Engineer: The target is a bacterial YbjN domain-containing protein: MTISAKAFCLLAGLLFGLPAQAWEIGEFRNGMSRSEVQQALKTWNFDQTMPVGNDGLFAYDLPGNPTGRRFLFTFCNDKLVAFDQEIEPDFRHFVTIASNYSNLYGNPLKVIPYTSVVASGEKNLLAMFWRKGSDYLGLKYVLYANSEQLSMTVQVGNNCWQAPR

The starting design is a 72-residue minibinder: MEESEEEEEEFERLVEQLEQVLEYAKENGMSRDELSEILYAAGNRFMFRDIDWDILDRLDDLAEEEIEDYYD

Folding the sequences together gives this model.
Amino acid sequence: MTISAKAFCLLAGLLFGLPAQAWEIGEFRNGMSRSEVQQALKTWNFDQTMPVGNDGLFAYDLPGNPTGRRFLFTFCNDKLVAFDQEIEPDFRHFVTIASNYSNLYGNPLKVIPYTSVVASGEKNLLAMFWRKGSDYLGLKYVLYANSEQLSMTVQVGNNCWQAPR
Amino acid sequence: MEESEEEEEEFERLVEQLEQVLEYAKENGMSRDELSEILYAAGNRFMFRDIDWDILDRLDDLAEEEIEDYYD
Repeated sequence: MTISAKAFCLLAGLLFGLPAQAWEIGEFRNGMSRSEVQQALKTWNFDQTMPVGNDGLFAYDLPGNPTGRRFLFTFCNDKLVAFDQEIEPDFRHFVTIASNYSNLYGNPLKVIPYTSVVASGEKNLLAMFWRKGSDYLGLKYVLYANSEQLSMTVQVGNNCWQAPR
Repeated sequence: MEESEEEEEEFERLVEQLEQVLEYAKENGMSRDELSEILYAAGNRFMFRDIDWDILDRLDDLAEEEIEDYYD
């Protein structure tokens, strides 16, 4: 039995409801340096890791790898402040995660429907954010003309950017 | 129809990060598919910040153009 990213995310989301501490997902927690995150990543055996700008680290599996993981780490002054992941886009998954977060953390702080037309066609999305103590939990479902995306984030307030309000 | 100087400065900062990813991809001989994955990853983290969605749409369009223009 492989530990699925979907099961891990749902379980971690449920456990996130525990005391008001900065976020923690498996081995990754806010405050880790880039080098500590890179060290922790060694046991995950991602196909690739690479920088994203000056403040990001992307760890991902290439197309054809059935594990299909995509983890994005964002640092502020060399301290991990956000962890994002893409998960299998499925409206049922979106509703299930949103329902679980609402049951654990109360009503979303913000619900953002947005529609526009971009170069690839129509773009329709729904983003939801919860506050848990000092943490912000985000969930976003996007429907593009030819694809879907489901992504989730956990982040802490920091000096490099402002969380949704 | 006046956009603030703050919004344009924010867009320029985001474009700078996109350009850094493009240069990394070129220097390391990445495929167009790999570039697309990385640009979508880079863009995703901005969607969870307090950033104007119009700016993010502009960034999406720029990323699509850069992917189409990319030689691998």

How does it sit?

Analyst: Its second helix lies across the target's strands, with binder Phe48 against target Phe129 and residues 138–140 and 151–153. The first helix meets target Met50 and Val52, while the third brings Trp53 and Asp57 to target Tyr114. Every structure and outcome here is computed, not measured.

Engineer: The first step combines Q20N, R45Q, D50N and E64Y. Does this variant hold the target more tightly?

Analyst: Seemingly not; its predicted grip loosens. Binder positions 45 and 50 lose salt bridges to target Asp55 and Arg165, which may outweigh Gln45's new hydrogen bond to target Thr74. The start remains the reference, our best design so far.

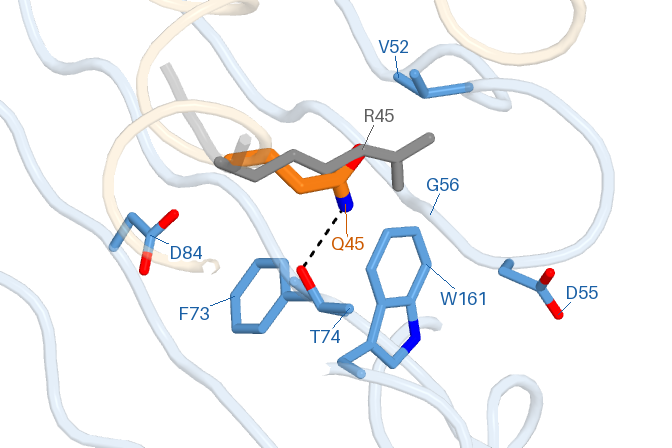
R45Q near target Val52, Asp55 and Thr74, with the old side chain gray, the new orange and target residues blue. Here and below, any dashes link polar atoms that lie close in one sampled model; the discussion ignores those that don't recur across predictions.

Engineer: Does E37G strengthen, weaken or preserve binding?

Analyst: Preserves it, by this estimate. Binder Glu37's salt bridge to target Arg70 disappears, suggesting it contributes little overall. The reference stays.

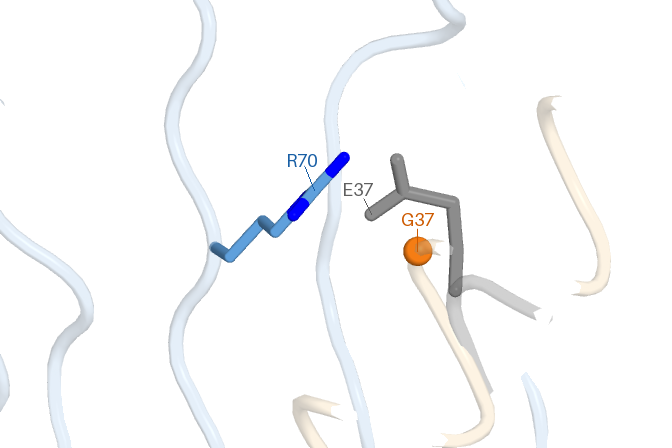
E37G beside target Arg70.

Engineer: How would you classify A41V, N44R, R49F and D57Y together?

Analyst: Detrimental to predicted affinity. Binder Arg44 pairs with target Asp84 and Glu86 but brings positive charge close to target Lys140. Binder Tyr57 loses aspartate's salt bridge to target Lys123 and hydrogen bonds to Tyr114 and Ser116. Either swap could hurt.

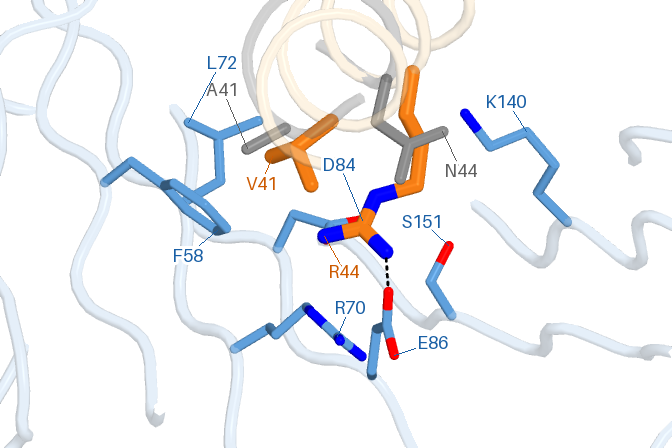
N44R and A41V near target Phe58, Asp84, Glu86 and Lys140.

Engineer: After E34Q, E37D, R49L and E64D, does the binder attach better?

Analyst: No, it is predicted to attach less well. Binder Glu34, Glu37 and Arg49 meet target Leu62, Arg70 and Trp161 in the reference, but the variant has no reliable placement, so contacts cannot explain the decline.

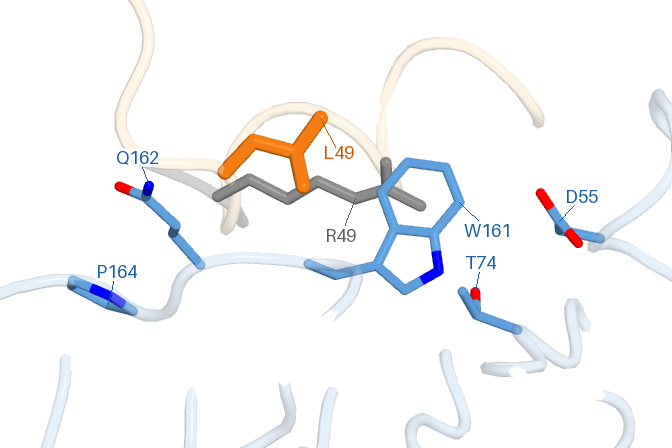
R49L near target Thr74 and Trp161.

Engineer: Does E37M improve recognition of the target?

Analyst: Yes, predicted recognition improves greatly. Binder Met37 trades the salt bridge for packing against target Tyr60, Pro63 and Arg70, and binder Glu34 gains a hydrogen bond to that tyrosine. Since glycine brings no gain here, the benefit probably comes from a flexible, nonpolar chain covering this patch. This becomes the reference.

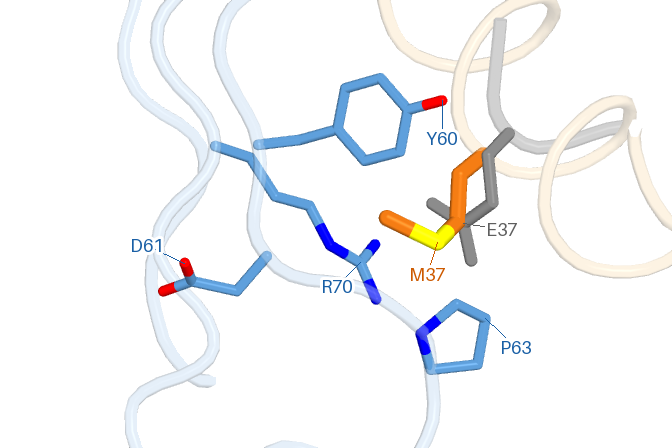
E37M among target Tyr60, Pro63 and Arg70.

Engineer: How do V21I, A41S, A42V and M47S change binding?

Analyst: They boost it in the model. Binder Ser41 adds a hydrogen bond to target Glu86, and binder Ser47 one to target Lys140. The bulkier binder Val42 rests against target Val52 and Phe58, while binder Ile21 loses its hold on Val52. No swap can be credited alone, and all four join Met37 in the reference.

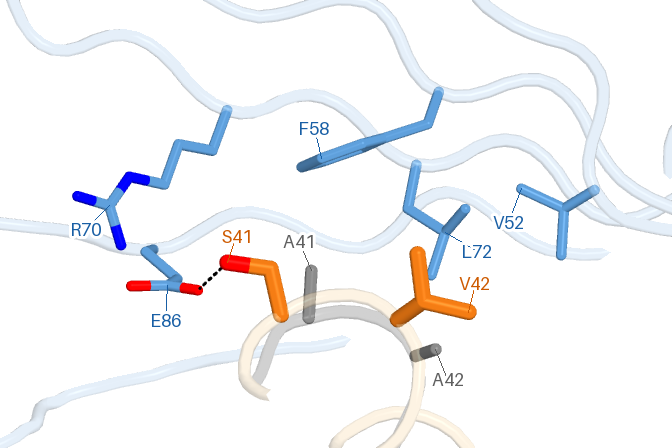
A41S and A42V near target Val52, Phe58 and Glu86.

Engineer: With D33I, F48S, D57Y and D60Y, does it hold on more tightly?

Analyst: Seemingly not; the predicted grip loosens sharply, and the binder sits differently. Its Ser48 abandons the site phenylalanine fills, and both new tyrosines give up salt bridges to target Lys123. Losing the ring is a plausible cause, though not isolated.

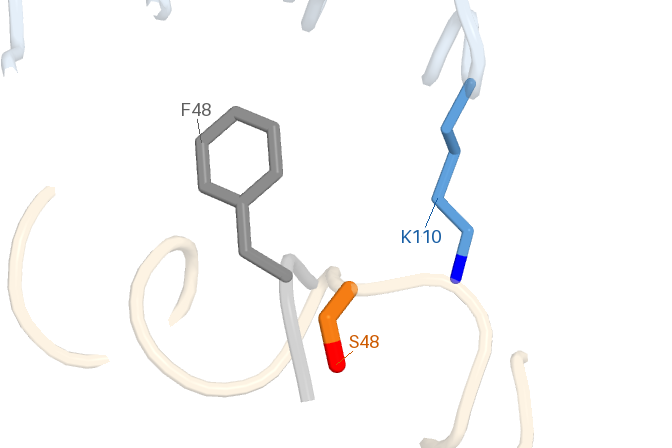
F48S near target Lys110, with the old binder laid onto the new pose.

Engineer: What is your estimate for D33H, V42F, R45S and D54N?

Analyst: They weaken predicted binding. Binder Ser45 is too short to keep arginine's links to target Asp55 and Thr74. Binder Phe42, despite its size, loses contact with target Phe58, and binder Ser41's bond to target Glu86 also goes.

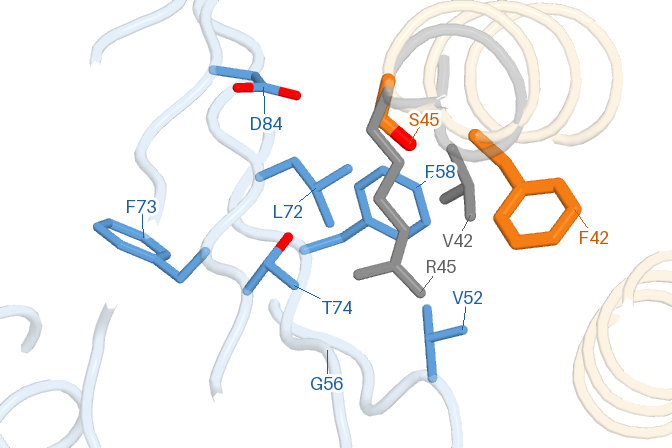
R45S and V42F near target Val52, Phe58, Leu72 and Thr74.

Engineer: Are D33Q, F48N, D50F and E64I enhancing, neutral or detrimental?

Analyst: Detrimental, as modelled. The small, polar binder Asn48 only grazes phenylalanine's site, and binder Phe50 loses the backbone hydrogen bond to target Gln162. Binder Ile64's new packing on target Ala119 and Ser120 apparently cannot compensate.

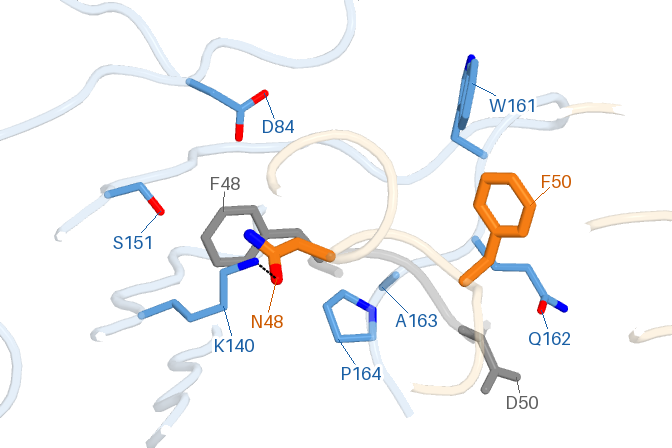
F48N and D50F near target Lys140, Ser151 and Gln162.

Engineer: Does it attach better after Q17W, M30W, E34V and I38E?

Analyst: No, predicted attachment is much poorer. Both tryptophans add contacts, but binder Val34 cannot hydrogen-bond to target Tyr60. Binder Glu38 pairs with target Arg70 while losing isoleucine's packing on target Met50 and Phe58. Charge probably suits that hydrophobic spot poorly.

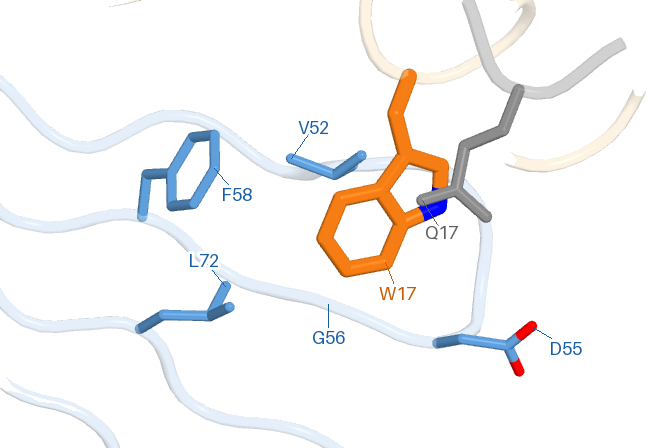
Q17W near target Val52, Asp55, Gly56 and Leu72.

Engineer: Do Y24V, M37G, R49M and D50Q improve recognition?

Analyst: No, predicted recognition worsens greatly. Binder Gly37 gives up methionine's packing, whose value an earlier step shows. Binder Val24 also loses target Pro51, and binder Gln50 lacks the backbone bond to target Gln162, despite touching more of that loop.

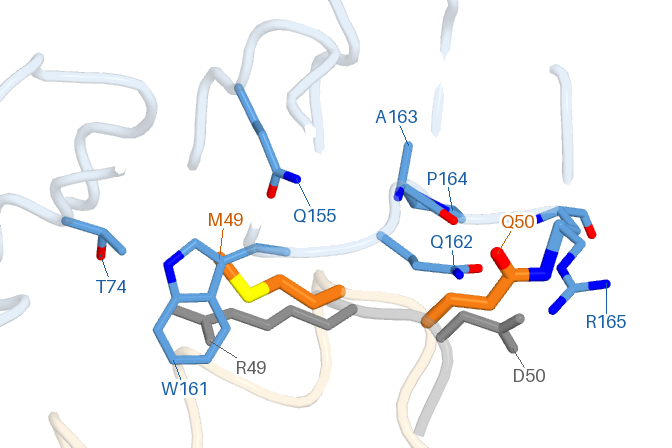
D50Q and R49M near target Trp161, Gln162 and Pro164.

Engineer: How does D50N alone change binding?

Analyst: It leaves predicted binding about as is. Binder Asn50 keeps the backbone bond and packing with target Gln162, so the charge seems dispensable. The reference keeps aspartate.

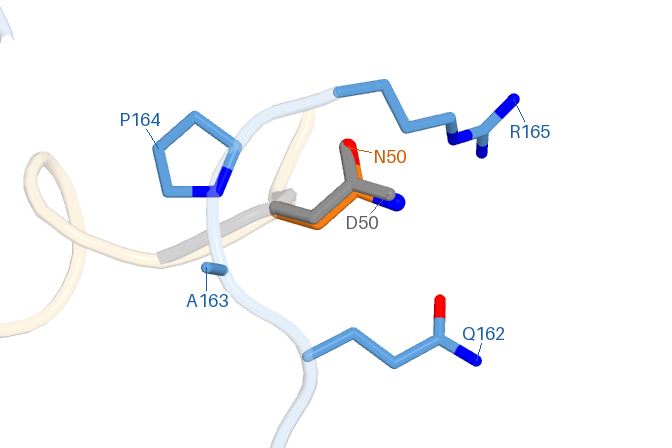
D50N beside target Gln162 through Arg165.

Engineer: Does the E34D variant hold on more tightly?

Analyst: Seemingly not; its predicted grip loosens. One carbon shorter, binder Asp34 loses the hydrogen bond to target Tyr60 and only brushes Leu62 and Pro63. With charge unchanged, reach is the likely explanation.

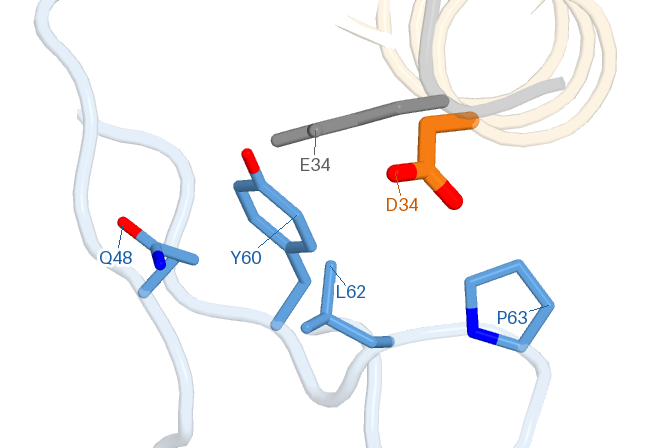
E34D near target Tyr60, Leu62 and Pro63.

Engineer: Does D60E strengthen, weaken or preserve binding?

Analyst: Preserves it, by this estimate. Binder Glu60 keeps the salt bridge to target Lys123. It also reaches target Val118 and Tyr144, without clear benefit, so the reference stands.

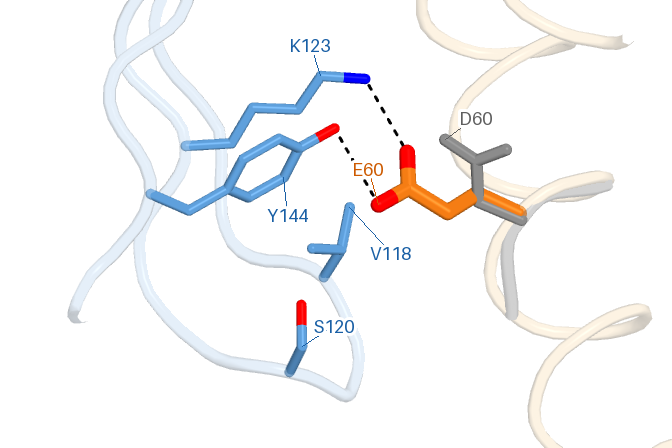
D60E near target Val118, Lys123 and Tyr144.

Engineer: How would you classify S41Q, V42P, D54S and D60Y?

Analyst: Strongly detrimental to predicted affinity. Binder Gln41 loses the bond to target Glu86, and binder Tyr60 finds no lasting partner in place of target Lys123. Binder Pro42 loses target Phe58 and, lacking a backbone NH, may distort the second helix.

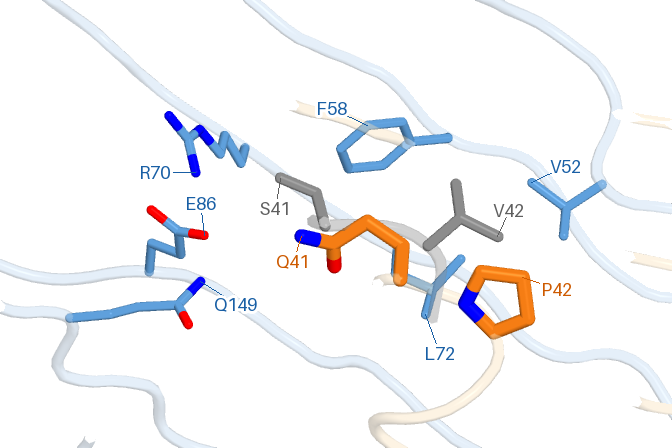
S41Q and V42P near target Val52, Phe58 and Glu86.

Engineer: After S47E, F48Q, D54I and D61L, does it attach better?

Analyst: No, it is predicted to attach far less well, in a shifted pose. Binder Glu47 forms a salt bridge with target Lys140, but the other new side chains make no stable contact. Phe48's packing is gone, as is binder Asp61's bond to the backbone of target Ala119.

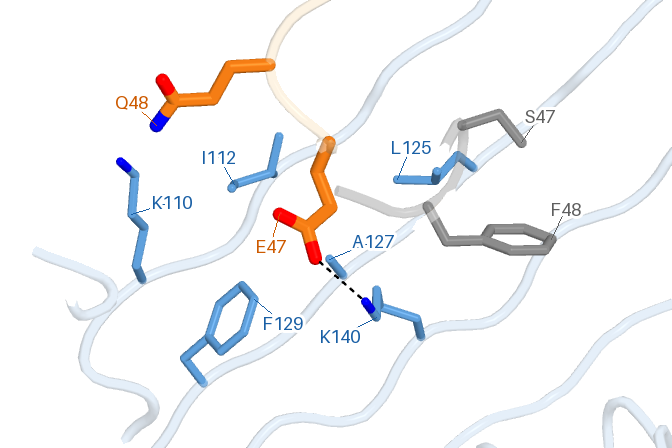
F48Q and S47E near target Leu125, Phe129 and Lys140, with the old binder laid onto the new pose.

Engineer: Do E34D, S41N, D50N and W53R improve recognition?

Analyst: No, predicted recognition falls steeply, and the pose shifts. Binder Arg53 loses tryptophan's hydrophobic contacts with target Ile112, Leu125 and Ala127, and binder Asn41 bonds to target Gln149 instead of Glu86. E34D is already unfavorable alone, so the blame is probably shared.

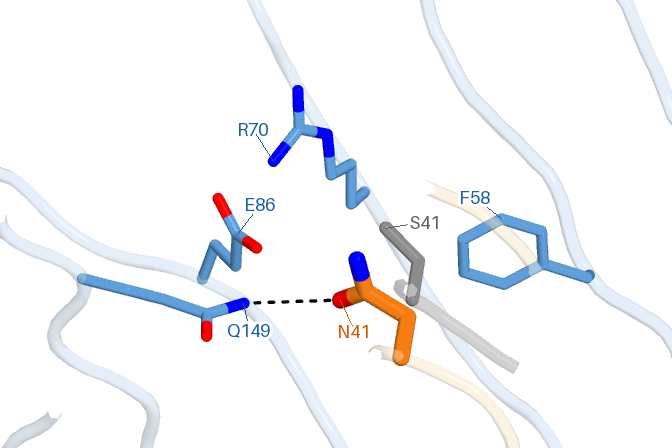
S41N near target Phe58, Glu86 and Gln149.

Engineer: Which design is best overall?

Analyst: The reference carrying V21I, E37M, A41S, A42V and M47S, predicted to bind far better than the start through a confidently modelled interface: MEESEEEEEEFERLVEQLEQILEYAKENGMSRDELSMILYSVGNRFSFRDIDWDILDRLDDLAEEEIEDYYD

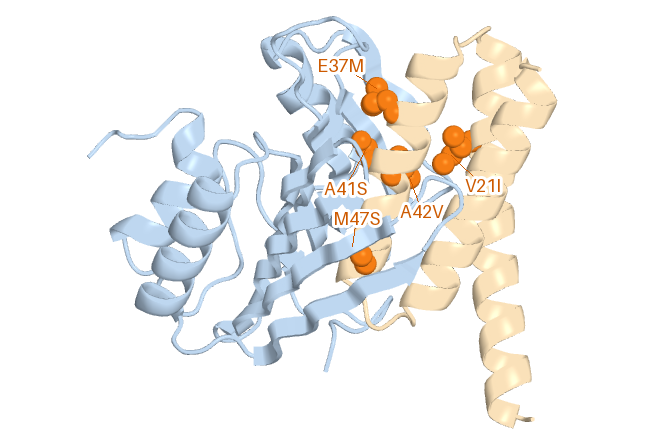
The final complex, with the target pale blue, the binder pale orange and side chains differing from the start as orange spheres.

Engineer: What does this target want from a binder?

Analyst: The predictions favor nonpolar coverage of the target's Met50, Val52, Phe58, Tyr60 and Pro63, supplied by binder Tyr24, Met37, Ile38 and Val42. Beside these, binder position 34 needs glutamate's reach. Single swaps support the choices at 34 and 37; most other preferences are inferred from combined swaps.

Large aromatics, binder Phe48 and Trp53, appear to anchor the sites around target Lys140 and Ile112. Small hydrogen-bonding residues suit binder positions 41, 44 and 47, facing target Glu86 and Lys140. Binder Arg45 complements target Asp55, and acids at binder 57 and 60 complement target Lys123. Position 60 accepts either acid, and 50 accepts aspartate or asparagine.

The predictions argue against shortening binder positions 34, 37 or 45, putting charge at 38 or proline at 42, and trading either aromatic anchor for a polar side chain.